# Shaping a minibinder against a SUKH-4 immunity protein

The target is a SUKH-4 immunity protein from a Micromonosporaceae toxin-antitoxin system: MNVSNEAALGVVLDTTTVPAEVTVDGERLSVIGYVWEPTTELVGLDSAGAVWSYSPDRGSRAPMNSSVAALRRFLDSFGEFFATTDDPPPATYTAEQMAEKLAAFRRGEIKPAAGKREDRKARIKQLKETLREIDEPAAEAGWWSLILEQVDDGIL

The starting design is a 65-residue minibinder with three helices: MSRYKHWNKEYFEKFKILRKYKKIIFKKLGDKASEDDKKDFLRDTMEAMQVVEDPEEFLKKVLKA

Predicted complex (target, then binder):
């Protein structure tokens, strides 16, 4: 059982508020938890023990991890990554301000901020290497790929 | 740590909206913008999208300029 790392990504491995199973594409998944809220995205196991995300709204699934053990190691790795991140508070810009920033970049007038970006790049590279060692298919595609895109884009 | 406090279904859905425009945004930023500049712009855009009523109309307004 993960102690605090499930909360870091909103993954909750708890069966008390979810159905016991769902059927998708003619296959049964044993539900073991959810992402964010029990009605949003379910986490389920197929007969081989592989982990899937299931979207009740769409009636569709995506591969998550090859096993629950791999899922837990992913959650630990992301939890550690976010626990050591020290991002400044974001500024909020109007559409007009964002358009001005876009135009300034086109003209080459904005200089990159020096400093912490190299540390973050190295931390992301290490995270990705760790995830590949744990579960390479999950680190390269599936449900986690959108999470990793957000991390790589600096959005997470 | 503060960033993951905002991670929820709504944040994820807004990211998917932003993602639809990512190629257009990068093209408009141009060749003089570094990869880090592009990521900074995406982050700023994503944060601004959190406080508007219609995130997709916000993006269209930004990109019309």
């Amino acid at each position: 059982m993960n102690v605090s790392n499930e909360a870091a990504l909103g993954v909750v491995l708890d069966t008390t508020t979810v159905p016991a199973e769902v059927t998708v594409d003619g296959e049964r998944l044993s539900v073991i938890g959810y992402v964010w809220e029990p009605t949003t995205e379910l986490v389920g196991l197929d007969s081989a023990g592989a982990v899937w995300s299931y979207s009740p709204d769409r009636g569709s699934r995506a591969p998550m991890n090859s096993s629950v053990a791999a899922l837990r190691r992913f959650l630990d790795s992301f939890g550690e990554f976010f626990a050591t991140t020290d991002d400044p508070p974001p500024a909020t810009y109007t559409a007009e301000q964002m358009a001005e920033k876009l135009a300034a970049f086109r003209r080459g007038e904005i200089k990159p901020a020096a400093g912490k970006r190299e540390d973050r790049k190295a931390r992301i590279k290490q995270l990705k290497e760790t995830l590949r060692e744990i579960d390479e298919p999950a680190a390269e595609a599936g449900w986690w790929s959108l999470i990793l895109e957000q991390v790589d884009d600096g959005i997470l | 740590m503060s960033r993951y406090k905002h991670w929820n279904k709504e944040y994820f859905e807004k990211f998917k909206i932003l993602r639809k425009y990512k190629k257009i945004i990068f093209k408009k930023l141009g060749d003089k913008a570094s990869e880090d500049d592009k990521k900074d712009f995406l982050r700023d855009t994503m944060e601004a999208m959190q406080v508007v009523e219609d995130p997709e109309e916000f993006l269209k307004k930004v990109l019309k300029a």

The site has two main parts. The binder's N-terminal loop and the beginning of helix 1 cover a hydrophobic patch that includes target L9, W36, I155 and L156, bordered by the target's acidic E149 and D153. The end of helix 1 joins helices 2 and 3 against a helical stretch bearing target A95, M98, L102 and F105.

All structures and binding effects here are computed predictions, not measurements. Each round tests mutations in the current lead, the best binder so far.

## Helix 2 and the chain ends

After the first mutation, A48S, the binder is predicted to bind tighter. In helix 2, alanine only grazes target Y93, whereas serine hydrogen-bonds to its backbone. A small hydroxyl seems to satisfy a main-chain group without demanding much room. A48S is carried forward.

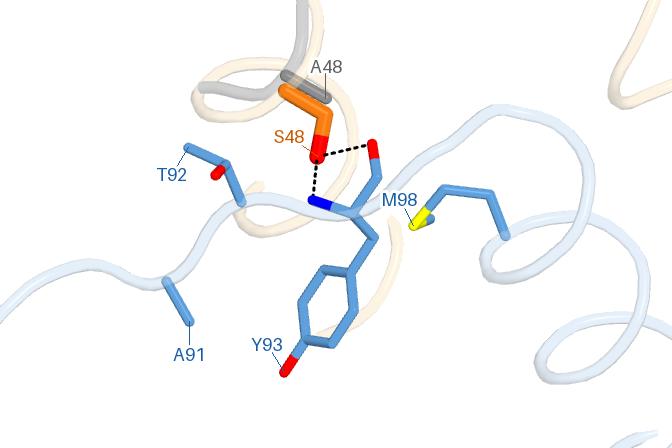
A48S is shown near target T92, Y93 and M98, with the old side chain gray, the new one orange and target residues blue. Throughout, dashed lines are the polar contacts of just the one model drawn; the text follows the consensus of the predictions, so the two can differ.

Next is H6N, whose predicted binding is indistinguishable from that of the current lead. Neither side chain keeps a steady hold on the target from this spot in the N-terminal loop, so there seems little to gain or lose. The binder keeps H6.

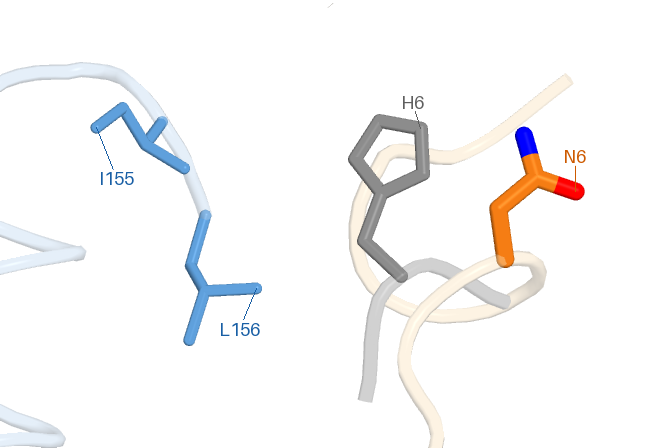
H6N is shown with target I155 and L156.

A65W is expected to leave complex formation unaffected. In this comparison, neither residue at the binder's C-terminus touches the target consistently, so the large indole apparently finds nothing to cover. Elsewhere, binder D36 loses a salt bridge to target R117. The mutation is dropped.

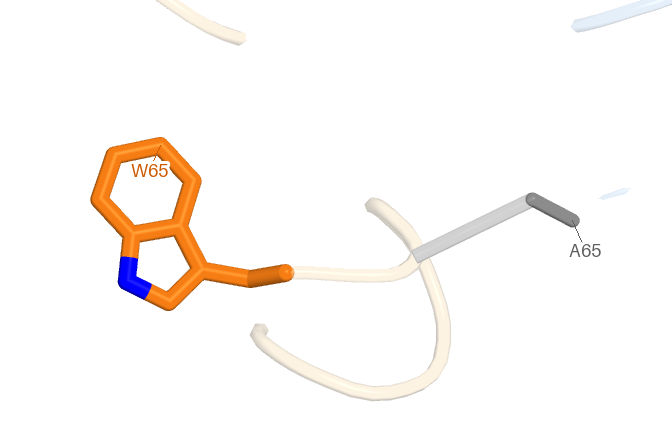
A65W is shown with the old binder laid onto the new pose and no target residue near enough to draw.

## Helices 1 and 2 at the target helix and tail

Predicted affinity following L29Y+R43M is lower. In helix 1, tyrosine rests against target L102 and F105, as leucine does. In helix 2, arginine skims target D87, P88, G154 and I155, while methionine skims only the last two. The contacts do not explain the decline, though extra bulk or lost charge near an aspartate could contribute. Neither mutation is kept.

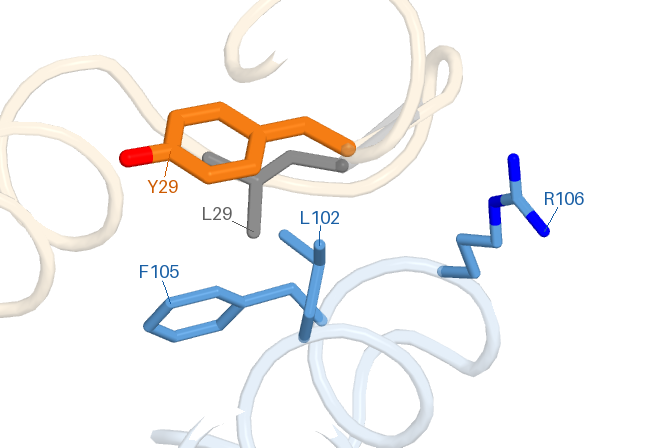
L29Y is shown with target L102, F105 and R106.

After F15R+D37W, the binder is predicted to bind more loosely. Phenylalanine in helix 1 lies against target E149, Q150 and I155. Arginine gives up target E149, reaches L156 and hydrogen-bonds to the I155 backbone. In helix 2, tryptophan retains aspartate's contact with target F105 and adds I110. Placing a charge among hydrophobic residues may cost more than these contacts repay, but either mutation could be responsible. Both are discarded.

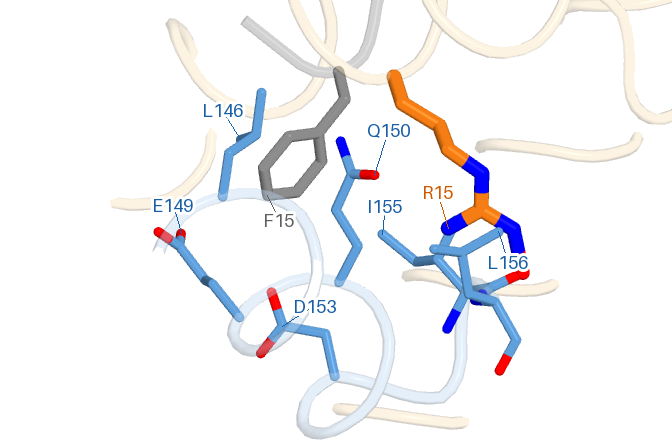
F15R is shown with target E149, Q150, I155 and L156.

## The N-terminal loop and accompanying helix positions

W7R+V62L has little predicted effect on complex formation. The loop tryptophan contacts target L9, W36, I147 and L156. Arginine retains only target L156 but hydrogen-bonds to the I155 backbone, perhaps offsetting the lost packing. In helix 3, leucine covers target A95 and M98 just as valine does. The current lead stands.

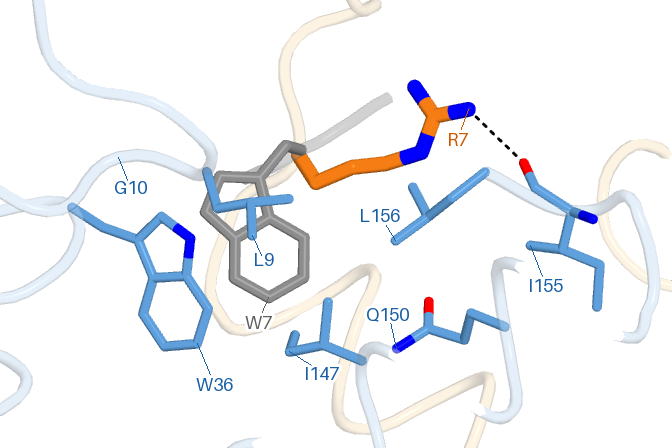
W7R is shown with target L9, W36, I147, I155 and L156.

Predicted affinity following R3K+K9L is essentially unchanged. At loop position 3, lysine trades arginine's salt bridge with target D87 for contact with A83 and D86, including a hydrogen bond to the A83 backbone. In helix 1, leucine preserves lysine's packing against target W36 and T40, suggesting that a hydrocarbon chain suffices. Neither is adopted.

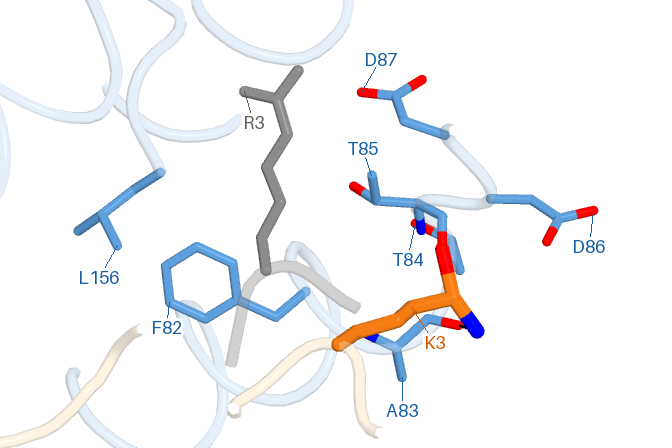
R3K is shown with target A83, D86 and D87.

After M1Q+E47D, the binder is expected to bind tighter. The terminal methionine leans on target A83, whereas glutamine makes backbone-to-backbone hydrogen bonds with target T85 and D87. Binder S2 also settles against target F82 and T85. In helix 2, the shorter aspartate keeps glutamate's contact with target P90. A better-seated N-terminus is a plausible explanation, although neither mutation is tested alone. Both join A48S in the current lead.

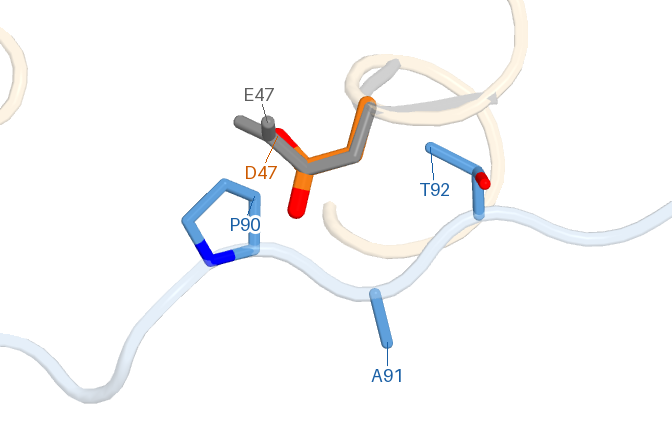
E47D is shown with target P90, A91 and T92.

Y4E+K22E gives a design predicted to be looser than the current lead. At loop position 4, glutamate still touches target F82 but offers a charge in place of an aromatic ring. In helix 1, lysine's salt bridges with target E149 and D153 give way to a carboxylate near D153, and binder L42 loses contact with that aspartate. Repulsion is a likely contributor, though its share is unknown. The pair is dropped.

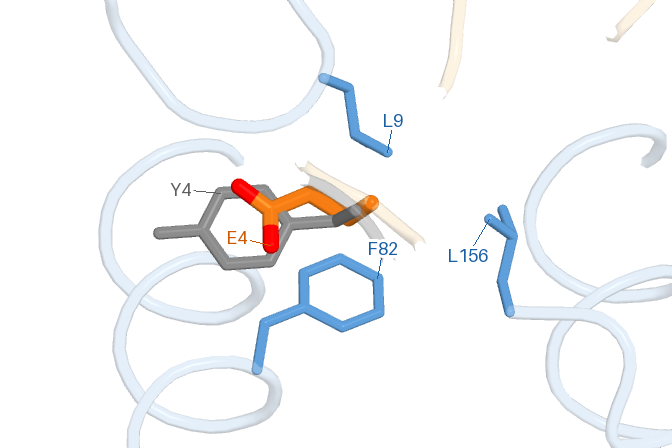
Y4E is shown with target L9, F82 and L156.

## The polar margins and the length of helix 2

K32Q is expected neither to favor nor to disfavor complex formation. In the loop after helix 1, lysine rests on target G108, which glutamine only brushes. Binder F41 also loses contact with target F105, yet the interface seems to tolerate these shifts. The binder retains K32.

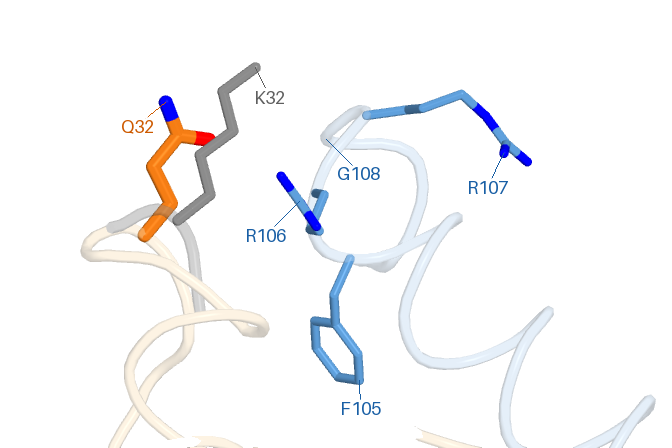
K32Q is shown with target F105, R106, R107 and G108.

Computed affinity following K9E turns out about the same. Glutamate in helix 1 keeps the packing against target W36 and T40, and exchanges lysine's salt bridge with target D57 for a hydrogen bond to T40. As with the earlier leucine, positive charge appears dispensable here. The current lead is unchanged.

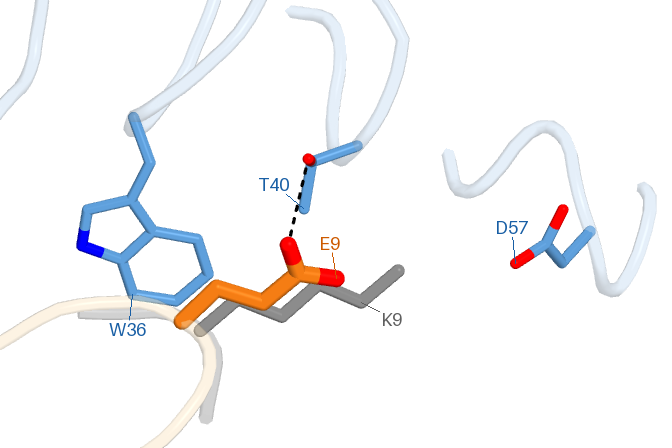
K9E is shown with target W36, T40 and D57.

After D40Y, the binder is predicted to bind as before. In this comparison, the helix 2 aspartate just reaches target A113, while tyrosine lies against target P112 and hydrogen-bonds to the A113 backbone. The contacts leave unexplained why this brings no gain. D40Y is not kept.

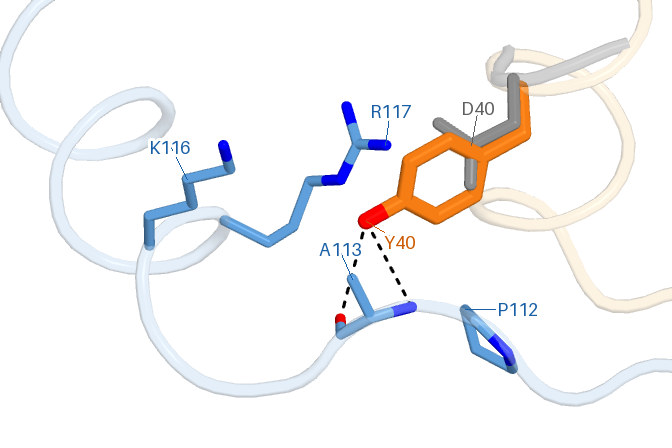
D40Y is shown with target P112, A113 and R117.

With L42H+V51R, both in helix 2, modelled binding is on a par with the current lead. Histidine keeps leucine's contact with target D153, hydrogen-bonds to it and reaches I155. Arginine, like valine, touches target T92. Binder K39, however, loses its packing against target D152 and D153, so gains and losses may cancel. Neither mutation is retained.

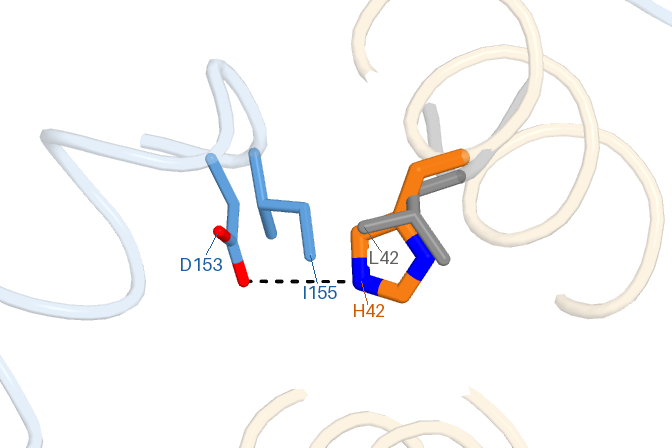
L42H is shown with target D153 and I155.

D36E is expected to leave complex formation as it was. Near the start of helix 2, aspartate forms a salt bridge with target K121, while the longer glutamate lies against target R117 instead. Either acid seems acceptable beside these basic residues, and binder D36 stays.

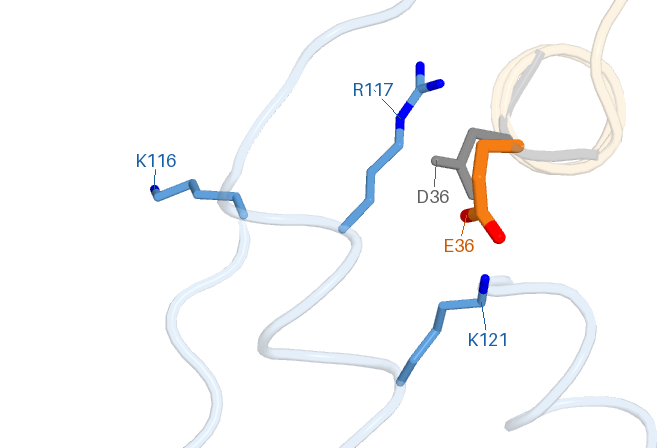
D36E is shown with target K116, R117 and K121.

## The hydrophobic patch and the binder's loops

Predicted affinity following W7Y+F15L is higher. The loop tyrosine keeps contact with target L9, W36 and L156, but lacks tryptophan's contact with I147 and hydrogen bond to Q150. In helix 1, leucine retains target Q150 and I155 while releasing E149. Meanwhile, binder Y4 gains packing against target A7 and hydrogen bonds to the backbone of target A8 and L9. Smaller side chains may let the loop settle more closely, though the benefit can be assigned only to the pair. Both are carried forward.

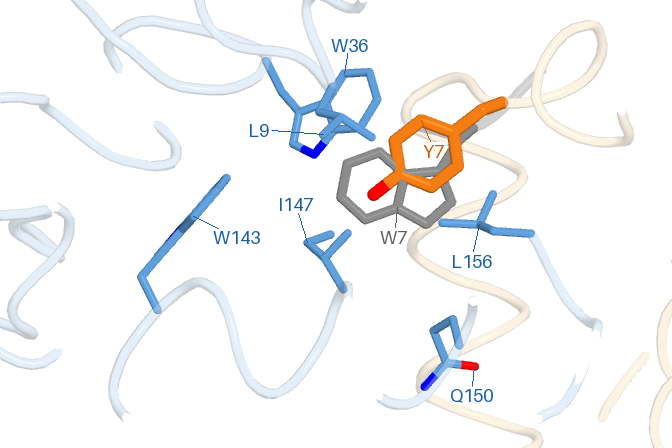
W7Y is shown with target L9, W36, I147, Q150 and L156.

After S2M+K32M, the binder is predicted to bind more loosely. Serine in the N-terminal loop fits against target F82 and T85, but methionine finds no lasting contact, and binder Q1 and R3 lose backbone hydrogen bonds to the target's D86–D87 segment. At loop position 32, methionine touches target G108 as lysine does. Since glutamine is tolerated there, an unseated N-terminus is the likelier cause, though unproven. Both mutations are discarded.

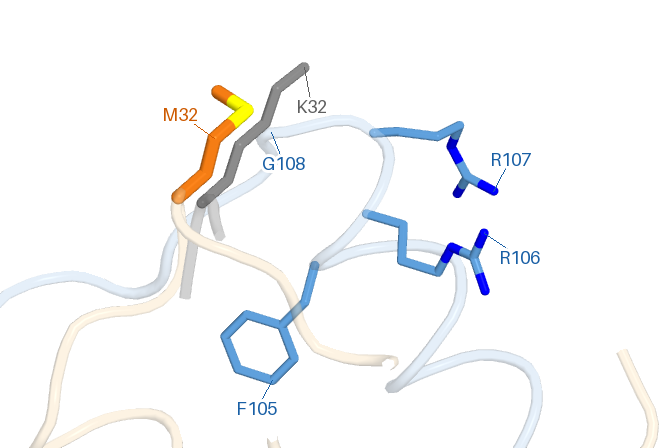
K32M is shown with target F105, R106, R107 and G108.

N8S is expected to yield a looser binder than the current lead. Both asparagine and serine make only glancing contact with target W36. Along the same loop, however, binder Q1 and Y4 lose hydrogen bonds to target D86 and A8, respectively, and binder S2 leaves target T85. Asparagine may help hold the loop's shape, and the binder keeps N8.

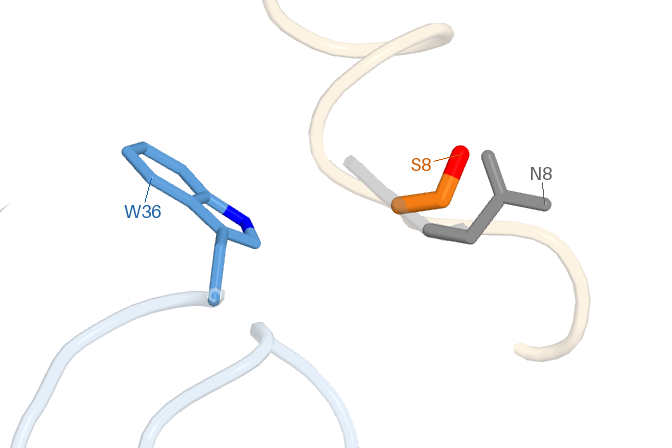
N8S is shown beside target W36.

## The whole interface

The best design carries M1Q+W7Y+F15L+E47D+A48S. Its interface is modelled with confidence, and it is predicted to bind far better than the starting design.

Its sequence is: QSRYKHYNKEYFEKLKILRKYKKIIFKKLGDKASEDDKKDFLRDTMDSMQVVEDPEEFLKKVLKA

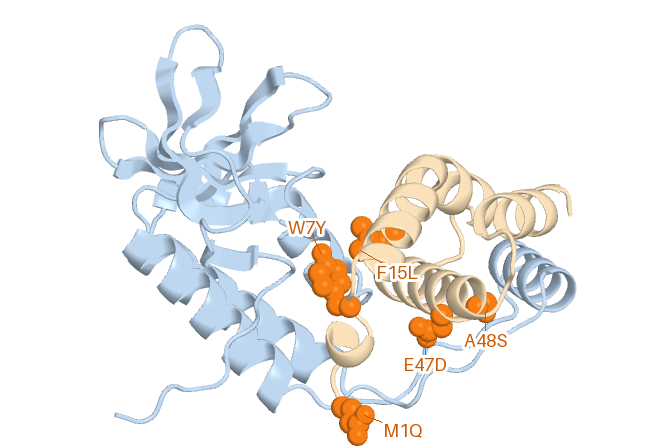
The final complex is shown with the target pale blue, the binder pale orange and side chains that differ from the start as orange spheres.

The predictions favor a binder that combines hydrophobic packing with hydrogen bonds to the target's backbone. In the N-terminal loop, this means binder Q1 and a small S2 along target F82–D87, Y4 against target A7–L9, and N8 as a probable support. Binder Y7 and L15 together suit the hydrophobic patch better than their larger predecessors, and the hydroxyl of binder S48 reaches the backbone of target Y93.

At the target helix, the models place the binder's nonpolar L29, F41, F58 and V62 across target A95, M98, L102 and F105. The binder's basic R19 and K22 face the acidic border. Of these binder residues, R19, F41 and F58 are never varied, so their roles rest on modelled contacts alone.

Binder positions 6, 9, 36, 40 and 65 tolerate the substitutions tried, without predicted gain. The predictions disfavor designs that disturb the N-terminal loop's hydrogen bonds. On the less certain evidence of paired mutations, they also argue against acids at binder positions 4 and 22, arginine at 15, methionine at 43, and bulky aromatics at 29 and 37.